Nanobody swaps against a Niabella response regulatory domain

The nanobody covered a patch of a response regulatory domain-containing protein from Niabella, made up of a helix with acidic and hydrophobic side chains and a neighbouring helix end and loop rich in lysine. Structures and outcomes alike were computed, with each verdict on binding drawn from a predicted interface rather than a measurement.

Target: MKKDVLIIEDDNDTGYLVAYVLKGAHYEVRRGASASDLEFELSAKLPDVILLDIMLPDGNGIDLCRKIKKSKLTSHIPVIIMSAHQSGNLEAARADGFINKTFRIMEVIASVKRVC

Starting nanobody: DVQLQESGGGSVQAGGSLTLSCTASGLIYSDILMGWYRQAPGKERELIATIKRTGVAKYKDSVQGRFIITRDNTGDNTKSTVTLQMNRLKPEDTAVYYCNTINFDQSTVTWGQGTRVTVSS

Predicted structure:
Amino acid sequence: MKKDVLIIEDDNDTGYLVAYVLKGAHYEVRRGASASDLEFELSAKLPDVILLDIMLPDGNGIDLCRKIKKSKLTSHIPVIIMSAHQSGNLEAARADGFINKTFRIMEVIASVKRVC
Amino acid sequence: DVQLQESGGGSVQAGGSLTLSCTASGLIYSDILMGWYRQAPGKERELIATIKRTGVAKYKDSVQGRFIITRDNTGDNTKSTVTLQMNRLKPEDTAVYYCNTINFDQSTVTWGQGTRVTVSS
């Protein structure tokens, strides 16, 4: 049974690349581009892992990760934060992993494997 | 406690329309997501649409453009009615349709009992 990865990333090229790489590693992949999409996809089916961009048009991925970890409905789901910048306030989010998407986007398979 | 009452199911010919209604009562918190799901025989239950109290709606691709979800909040905070207008129905839309509420902050989910929709070819 394939693990299900939910990618929340508003840049279409980045989202496509990450999805392509993970599908090649035999993951099921769902994509969204916003905090609203995250909520919709979580309501549809809980994924095995979330890849979550910090900068979203309708929210902040750090805050969203914190909310995911607080809710008993979703707190079990590993969250990997994706950011174009160096780390900032990552410890407050209680994220399970981090990817610098400017320099290390191709490490996504290893990062997902580590938390799944 | 949140209570849901669904209505509007039935049988219709392909190409027809039906309207489903779901009234949620006992709403104490304002931030509750409401949604419609469906389950065809032998298939998993699937989410087809959600709507926030603000009216912001999201749809599954397979119903986008055919189904319209709307939400009417009563004059106080205790009741909401969500309507699913289903147009250009196809035999593959045949399913039991379920309304629900989700409050992620309170970790609560409430399901309706389901209403059957049958679309004949």

Numbering is sequential along each chain, and every swap was in the binder. At the start, its framework and CDR2 lay over the target's F40, with binder K52 and K58 forming salt bridges to target E39 and D37. CDR3 reached across to the target's loop at S71 to T74. This design was the first running best.

Round 1 combined K58→Y and Y59→V in CDR2 with S107→I in CDR3. Besides its salt bridge, K58 had rested on the target's S36 and F40; Y59 had grazed F40, and S107 had hydrogen-bonded to the backbone of target K72. The variant was predicted to bind far less favorably than the running best. No reliable pose emerged, so the loss of polar contacts was only a possible cause.

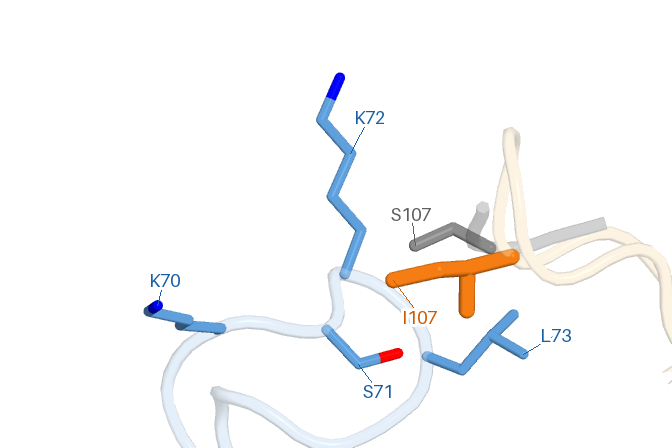
S107→I overlaid on the earlier pose near target K70 to L73, with the old side chain gray, the new one orange and the target's residues blue. Dashes in these pictures mark polar contacts in a single prediction; the text goes by what most predictions agree on, which may be fewer bonds.

Round 2 paired Y59→V, at the edge of the target's F40, with S107→V, beside its K72. The predicted consequence was greatly weakened binding. The complex was again uncertain, but this time the loss had come with K58 intact.

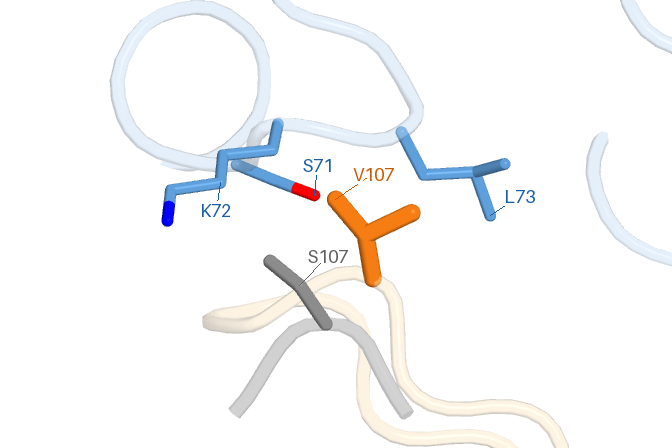
S107→V beside target S71, K72 and L73.

Round 3 made L33→R in CDR1 and F104→L in CDR3. Both old residues had touched the target's E39, and F104 had also contacted L42, L73 and T74, with a backbone hydrogen bond to S71. Following these swaps, the binder was expected to hold much less tightly. Its placement was unresolved; leucine may have covered too little of the ring's site, or arginine may have fitted poorly.

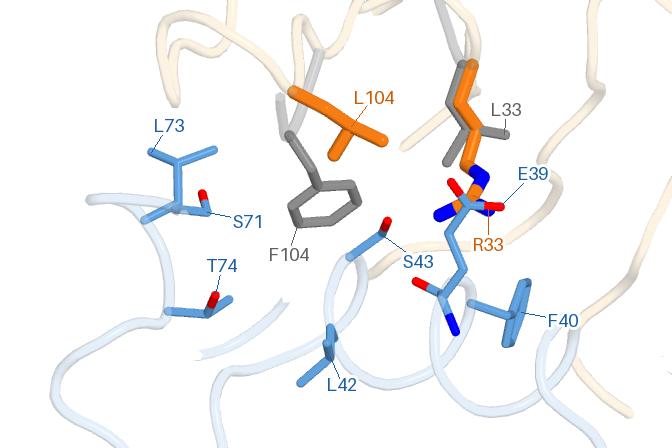
F104→L and L33→R overlaid on the earlier pose, near target E39, F40, L42 and L73.

Round 4 tried I102→W in CDR3, where isoleucine had rested on the target's S43. Predicted binding stayed put, and the swap was not kept. Tryptophan spread onto target L42, L46 and L73, but binder F104 lost touch with E39 and L73, so gains and losses may have cancelled.

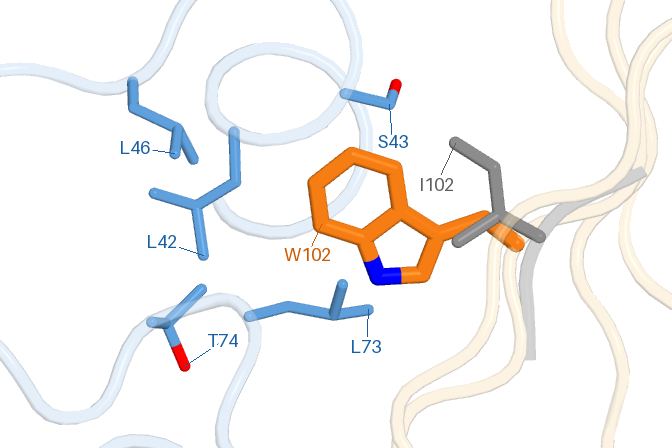
I102→W among target L42, S43, L46, L73 and T74.

Round 5 combined L33→I, F104→I and S107→G, altering residues that had met the target's E39, its L42 and L73, and its K72, respectively. The running best was predicted to remain much the better binder. With no dependable pose, the smaller side chain at 104 was one suspect among several.

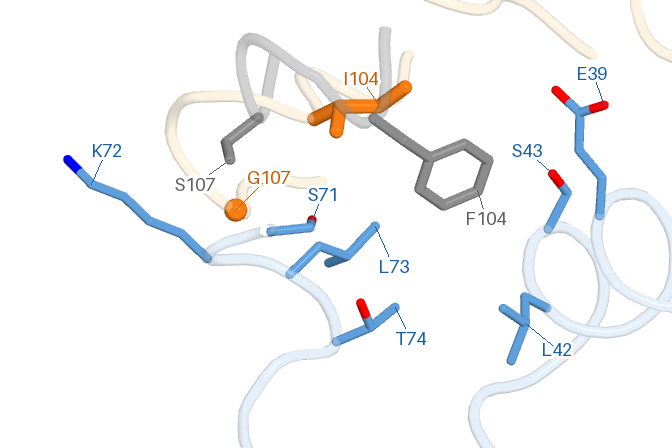
F104→I and S107→G near target E39, L42 and S71 to T74.

Round 6 joined I102→W, over the target's S43, with F104→W, between its E39, L42 and loop. The variant was predicted to bind more favorably and became the running best. W102 covered target L42, S43 and L73. W104 lay against L38, E39, L42, K67, I68 and T74, kept the backbone bond to S71 and added a hydrogen bond to T74. Binder D105 also gained a salt bridge to target K67. Since I102→W alone had been neutral, the large ring and hydrogen-bond donor at 104 probably made the difference, perhaps with help from W102.

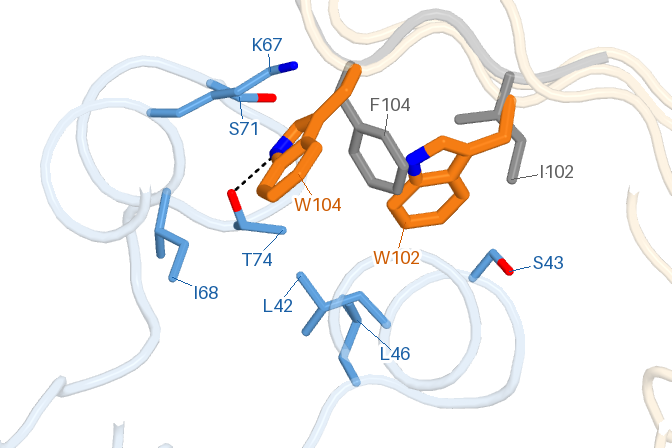
F104→W and I102→W near target L42, S43, K67, I68, S71 and T74.

Round 7 made W102→I, N103→S and V109→N, all in CDR3. W102 and V109 had both leaned on the target's L73, which N103 only brushed. The computed result was far weaker binding. No pose could be trusted, though removing hydrophobic cover from L73 was a plausible cause.

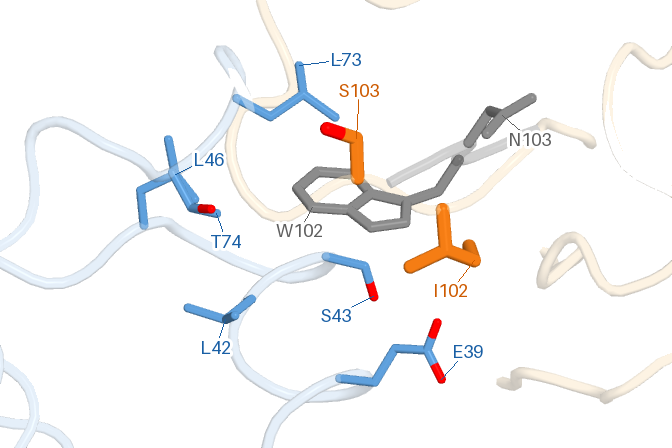
W102→I and N103→S overlaid on the earlier pose, near target L42, S43, L46 and L73.

Round 8 tried Y59→W, W104→E and S107→A. Y59 had skimmed the target's F40, W104 had spanned L38, L42 and I68, and S107 by now hydrogen-bonded to both S71 and K72. The binder was predicted to grip much less tightly. The model settled on no clear arrangement; a carboxylate among hydrophobic residues and beside target E39 seemed the likeliest problem.

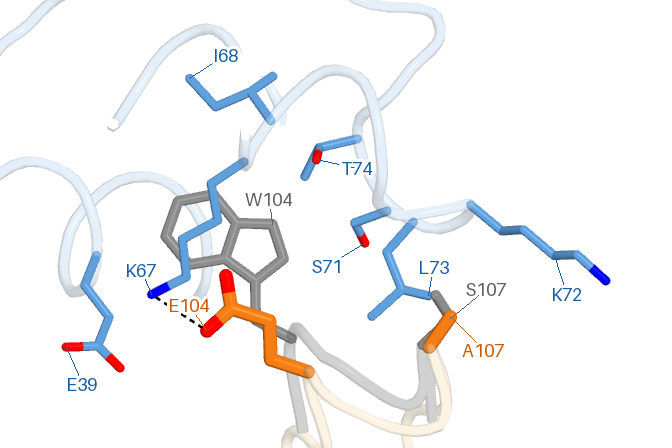
W104→E and S107→A near target E39, K67, I68 and S71 to T74.

Round 9 combined L33→D, D105→Y and S107→Y, replacing the contact with target E39, the salt bridge to K67 and the serine bonded to S71 and K72. Modelled binding fell sharply. The pose was undetermined, and repulsion from E39, the missing bridge or crowding at the loop could each have contributed.

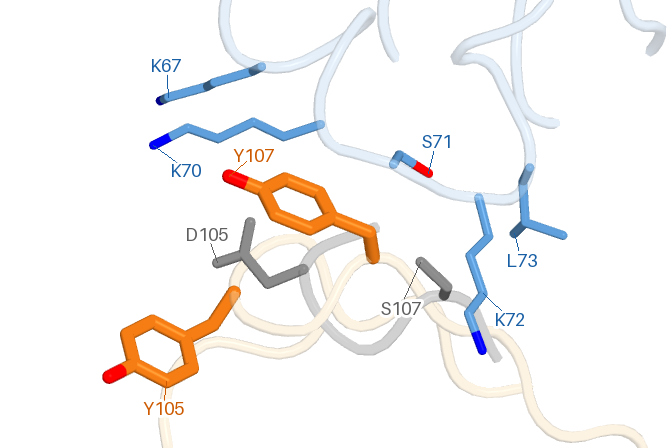
S107→Y and D105→Y near target K67 and K70 to L73.

Round 10 made V56→D in CDR2 with N103→D and T108→R in CDR3. V56 had no lasting target contact, and the other two only grazed the target's L73. The variant outperformed the running best in the prediction, and all three swaps were carried forward. The new residues stayed just as peripheral, so contacts neither explained the gain nor singled out a swap.

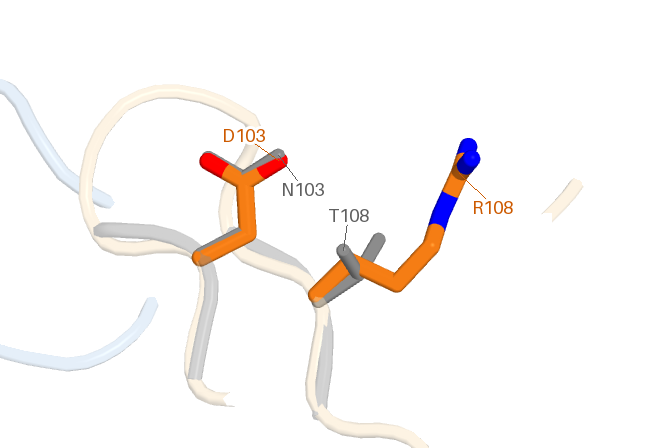
N103→D and T108→R, with no target residue close enough to be drawn.

Round 11 paired L33→F, against the target's E39, with S107→D, against its S71 and K72. The variant was expected to bind less favorably than the running best. D107 kept the serine's hydrogen bonds, and F33 extended to target F40 and S43. However, binder L47 lost its packing on F40, and K58 its packing on S36 and D37, suggesting that the larger ring may have displaced its neighbours.

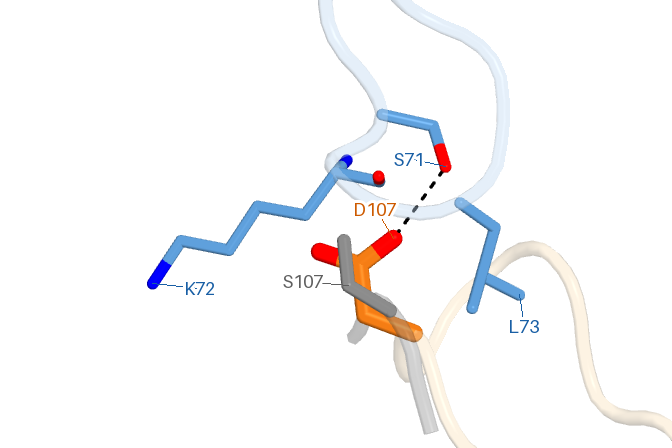
S107→D beside target S71, K72 and L73.

Round 12 tried G55→S, at a CDR2 position with no persistent target contact. The predicted effect was strengthened binding, making this the running best. Serine did not engage the target either, but binder K58 gained a hydrogen bond to target S36. Replacing a flexible glycine may have steadied the loop.

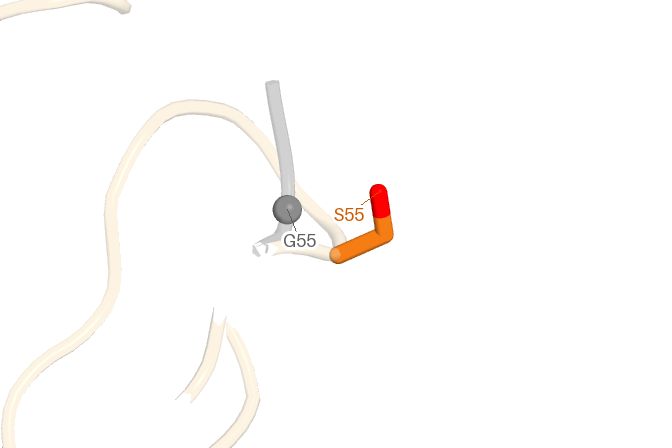
G55→S, with no target residue near enough to be drawn.

Round 13 made Y59→A, removing a ring that had only brushed the target's F40. The binder was expected to hold about as tightly as the running best, which stayed unchanged. Alanine made the same glancing contact, so the ring apparently contributed little.

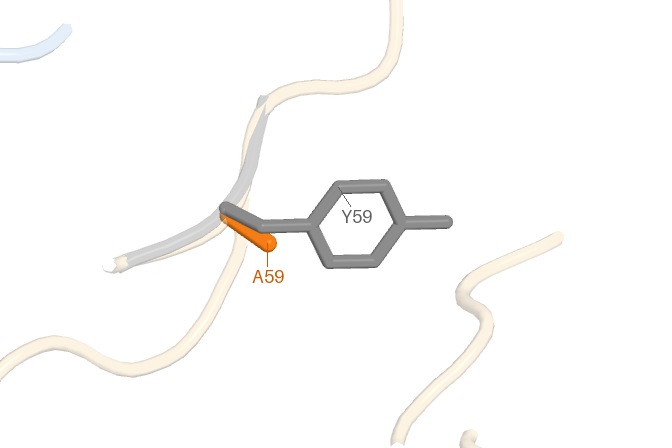
Y59→A, with no target residue within drawing range.

Round 14 combined Y59→S, D103→T and V109→I. The first two positions had skirted the target's F40 and L73, while V109 sat against L73. Computed binding dropped steeply. I109 had no stable contact, binder W104 lost its hold on target T74, and the bridge from binder D105 to target K67 disappeared. CDR3 seemed to have shifted, though no single swap could be blamed.

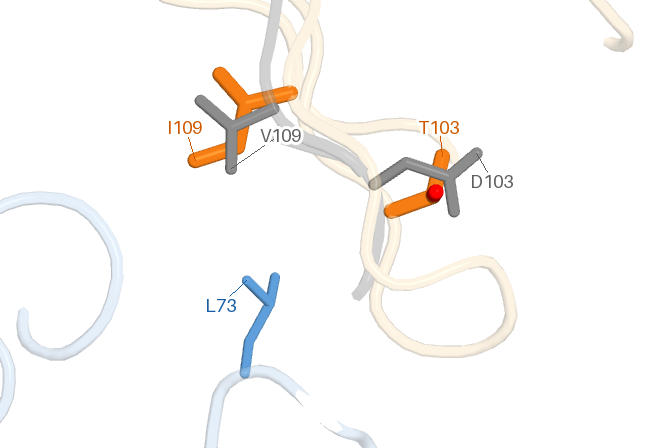
V109→I and D103→T near target L73.

Round 15 paired Y59→W, on the fringe of the target's F40, with S107→V, where serine bonded to its S71 and K72. The running best was predicted to remain far the stronger binder. W59 still hardly met F40, and V107 lay on K72 and L73 without hydrogen bonds. A branched hydrophobe may have suited the loop's polar groups poorly.

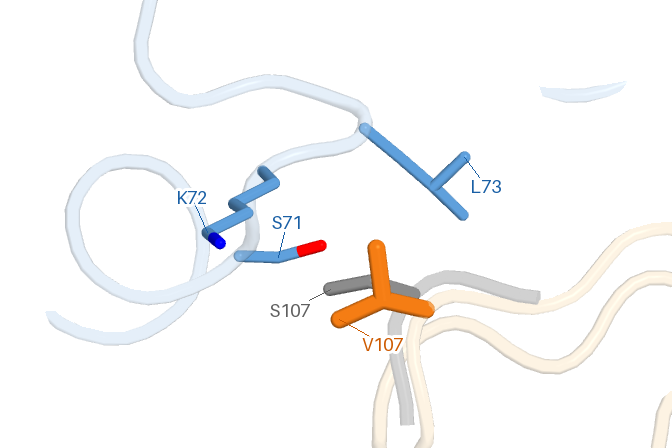
S107→V against target S71, K72 and L73.

Round 16 tried V109→A alone, shortening a side chain that rested on the target's L73. The modelled complex was far less favorable. Alanine made no sustained contact, which suggested that this small hydrophobic patch mattered greatly and might also explain rounds 7 and 14.

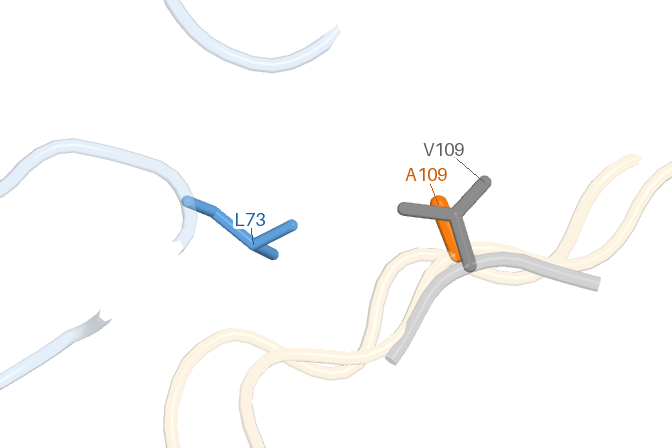
V109→A near target L73.

Round 17 combined Y59→V, near the target's F40, with S107→G, removing the hydroxyl beside its S71 and K72. Binding was preserved in the prediction, and the running best stood. V59 had no regular contact, and G107 only skimmed the loop. The serine's hydrogen bonds thus appeared dispensable here, pointing to added bulk at 107 as the likelier trouble in rounds 1, 2 and 15.

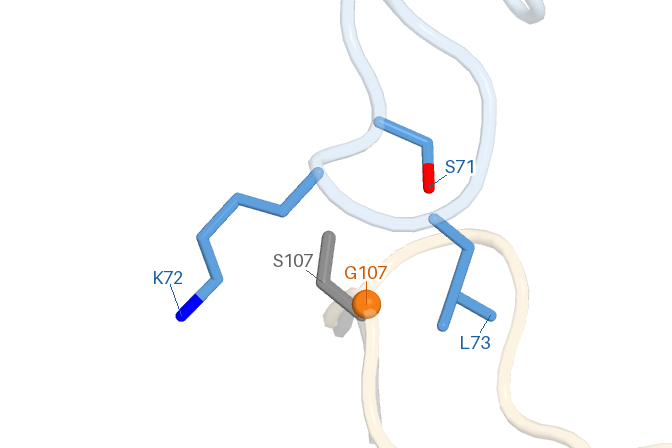
S107→G beside target S71, K72 and L73.

Round 18 made L33→V and S107→I, at the contacts with the target's E39 and with its S71 and K72. The binder was predicted to attach much less tightly. V33 still met E39, and I107 rested on K72 and L73 without hydrogen bonds. Binder K58 and W102 lost packing on target D37 and E39, respectively, so the two branched side chains may have unsettled the wider fit.

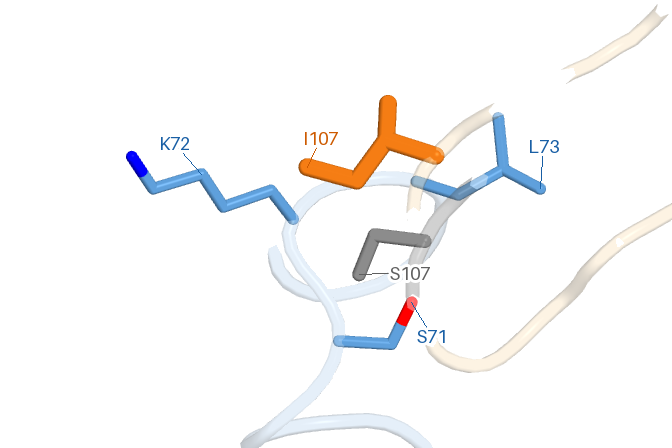
S107→I against target S71, K72 and L73.

Round 19 tried L33→I alone, again at the contact with target E39. Predicted binding went down. Isoleucine still touched E39, but binder K58 lost its hydrogen bond to target S36 and its packing on D37. Branching closer to the backbone may have nudged CDR2 out of place.

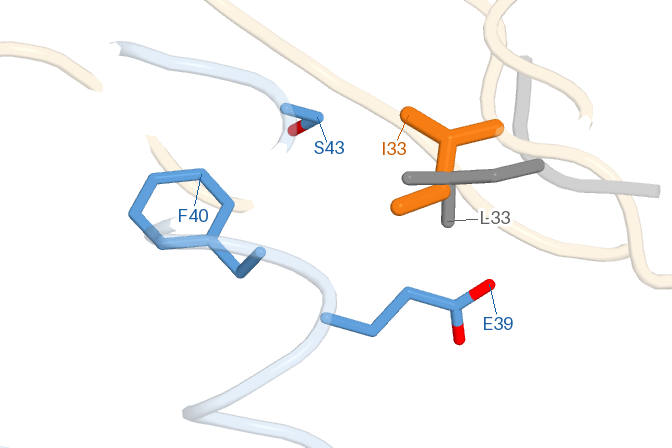
L33→I near target E39, F40 and S43.

The overall best was the round 12 design, carrying G55→S, V56→D, I102→W, N103→D, F104→W and T108→R. It had a confidently modelled interface and was predicted to bind far better than the start.

Final nanobody: DVQLQESGGGSVQAGGSLTLSCTASGLIYSDILMGWYRQAPGKERELIATIKRTSDAKYKDSVQGRFIITRDNTGDNTKSTVTLQMNRLKPEDTAVYYCNTWDWDQSRVTWGQGTRVTVSS

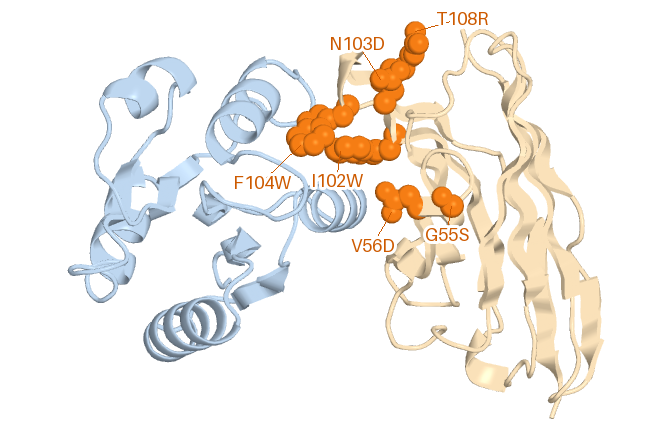
The whole final complex, with the target pale blue, the binder pale orange and the side chains that differ from the start as orange spheres.

The predictions favored a binder with tryptophan at 104, against the target's L38, L42 and I68 and hydrogen-bonded to T74, accompanied by tryptophan at 102 and valine at 109 covering target L73. The preferred design also matched charges, with binder K52, K58 and D105 opposite target E39, D37 and K67. Binder L47 and T50 covered target F40, and Y37 bonded to the backbone of S43, though these and K52 were never varied. Leucine was favored at binder 33 and serine or glycine at 107, while 59 tolerated small residues. Away from the main contacts, S55 and the group D56, D103 and R108 were favored too. The changes to avoid, on these predictions, were shortening V109 and putting isoleucine at 33, along with two patterns seen only in combined swaps: smaller or charged residues at 104, and branched or bulky ones at 107.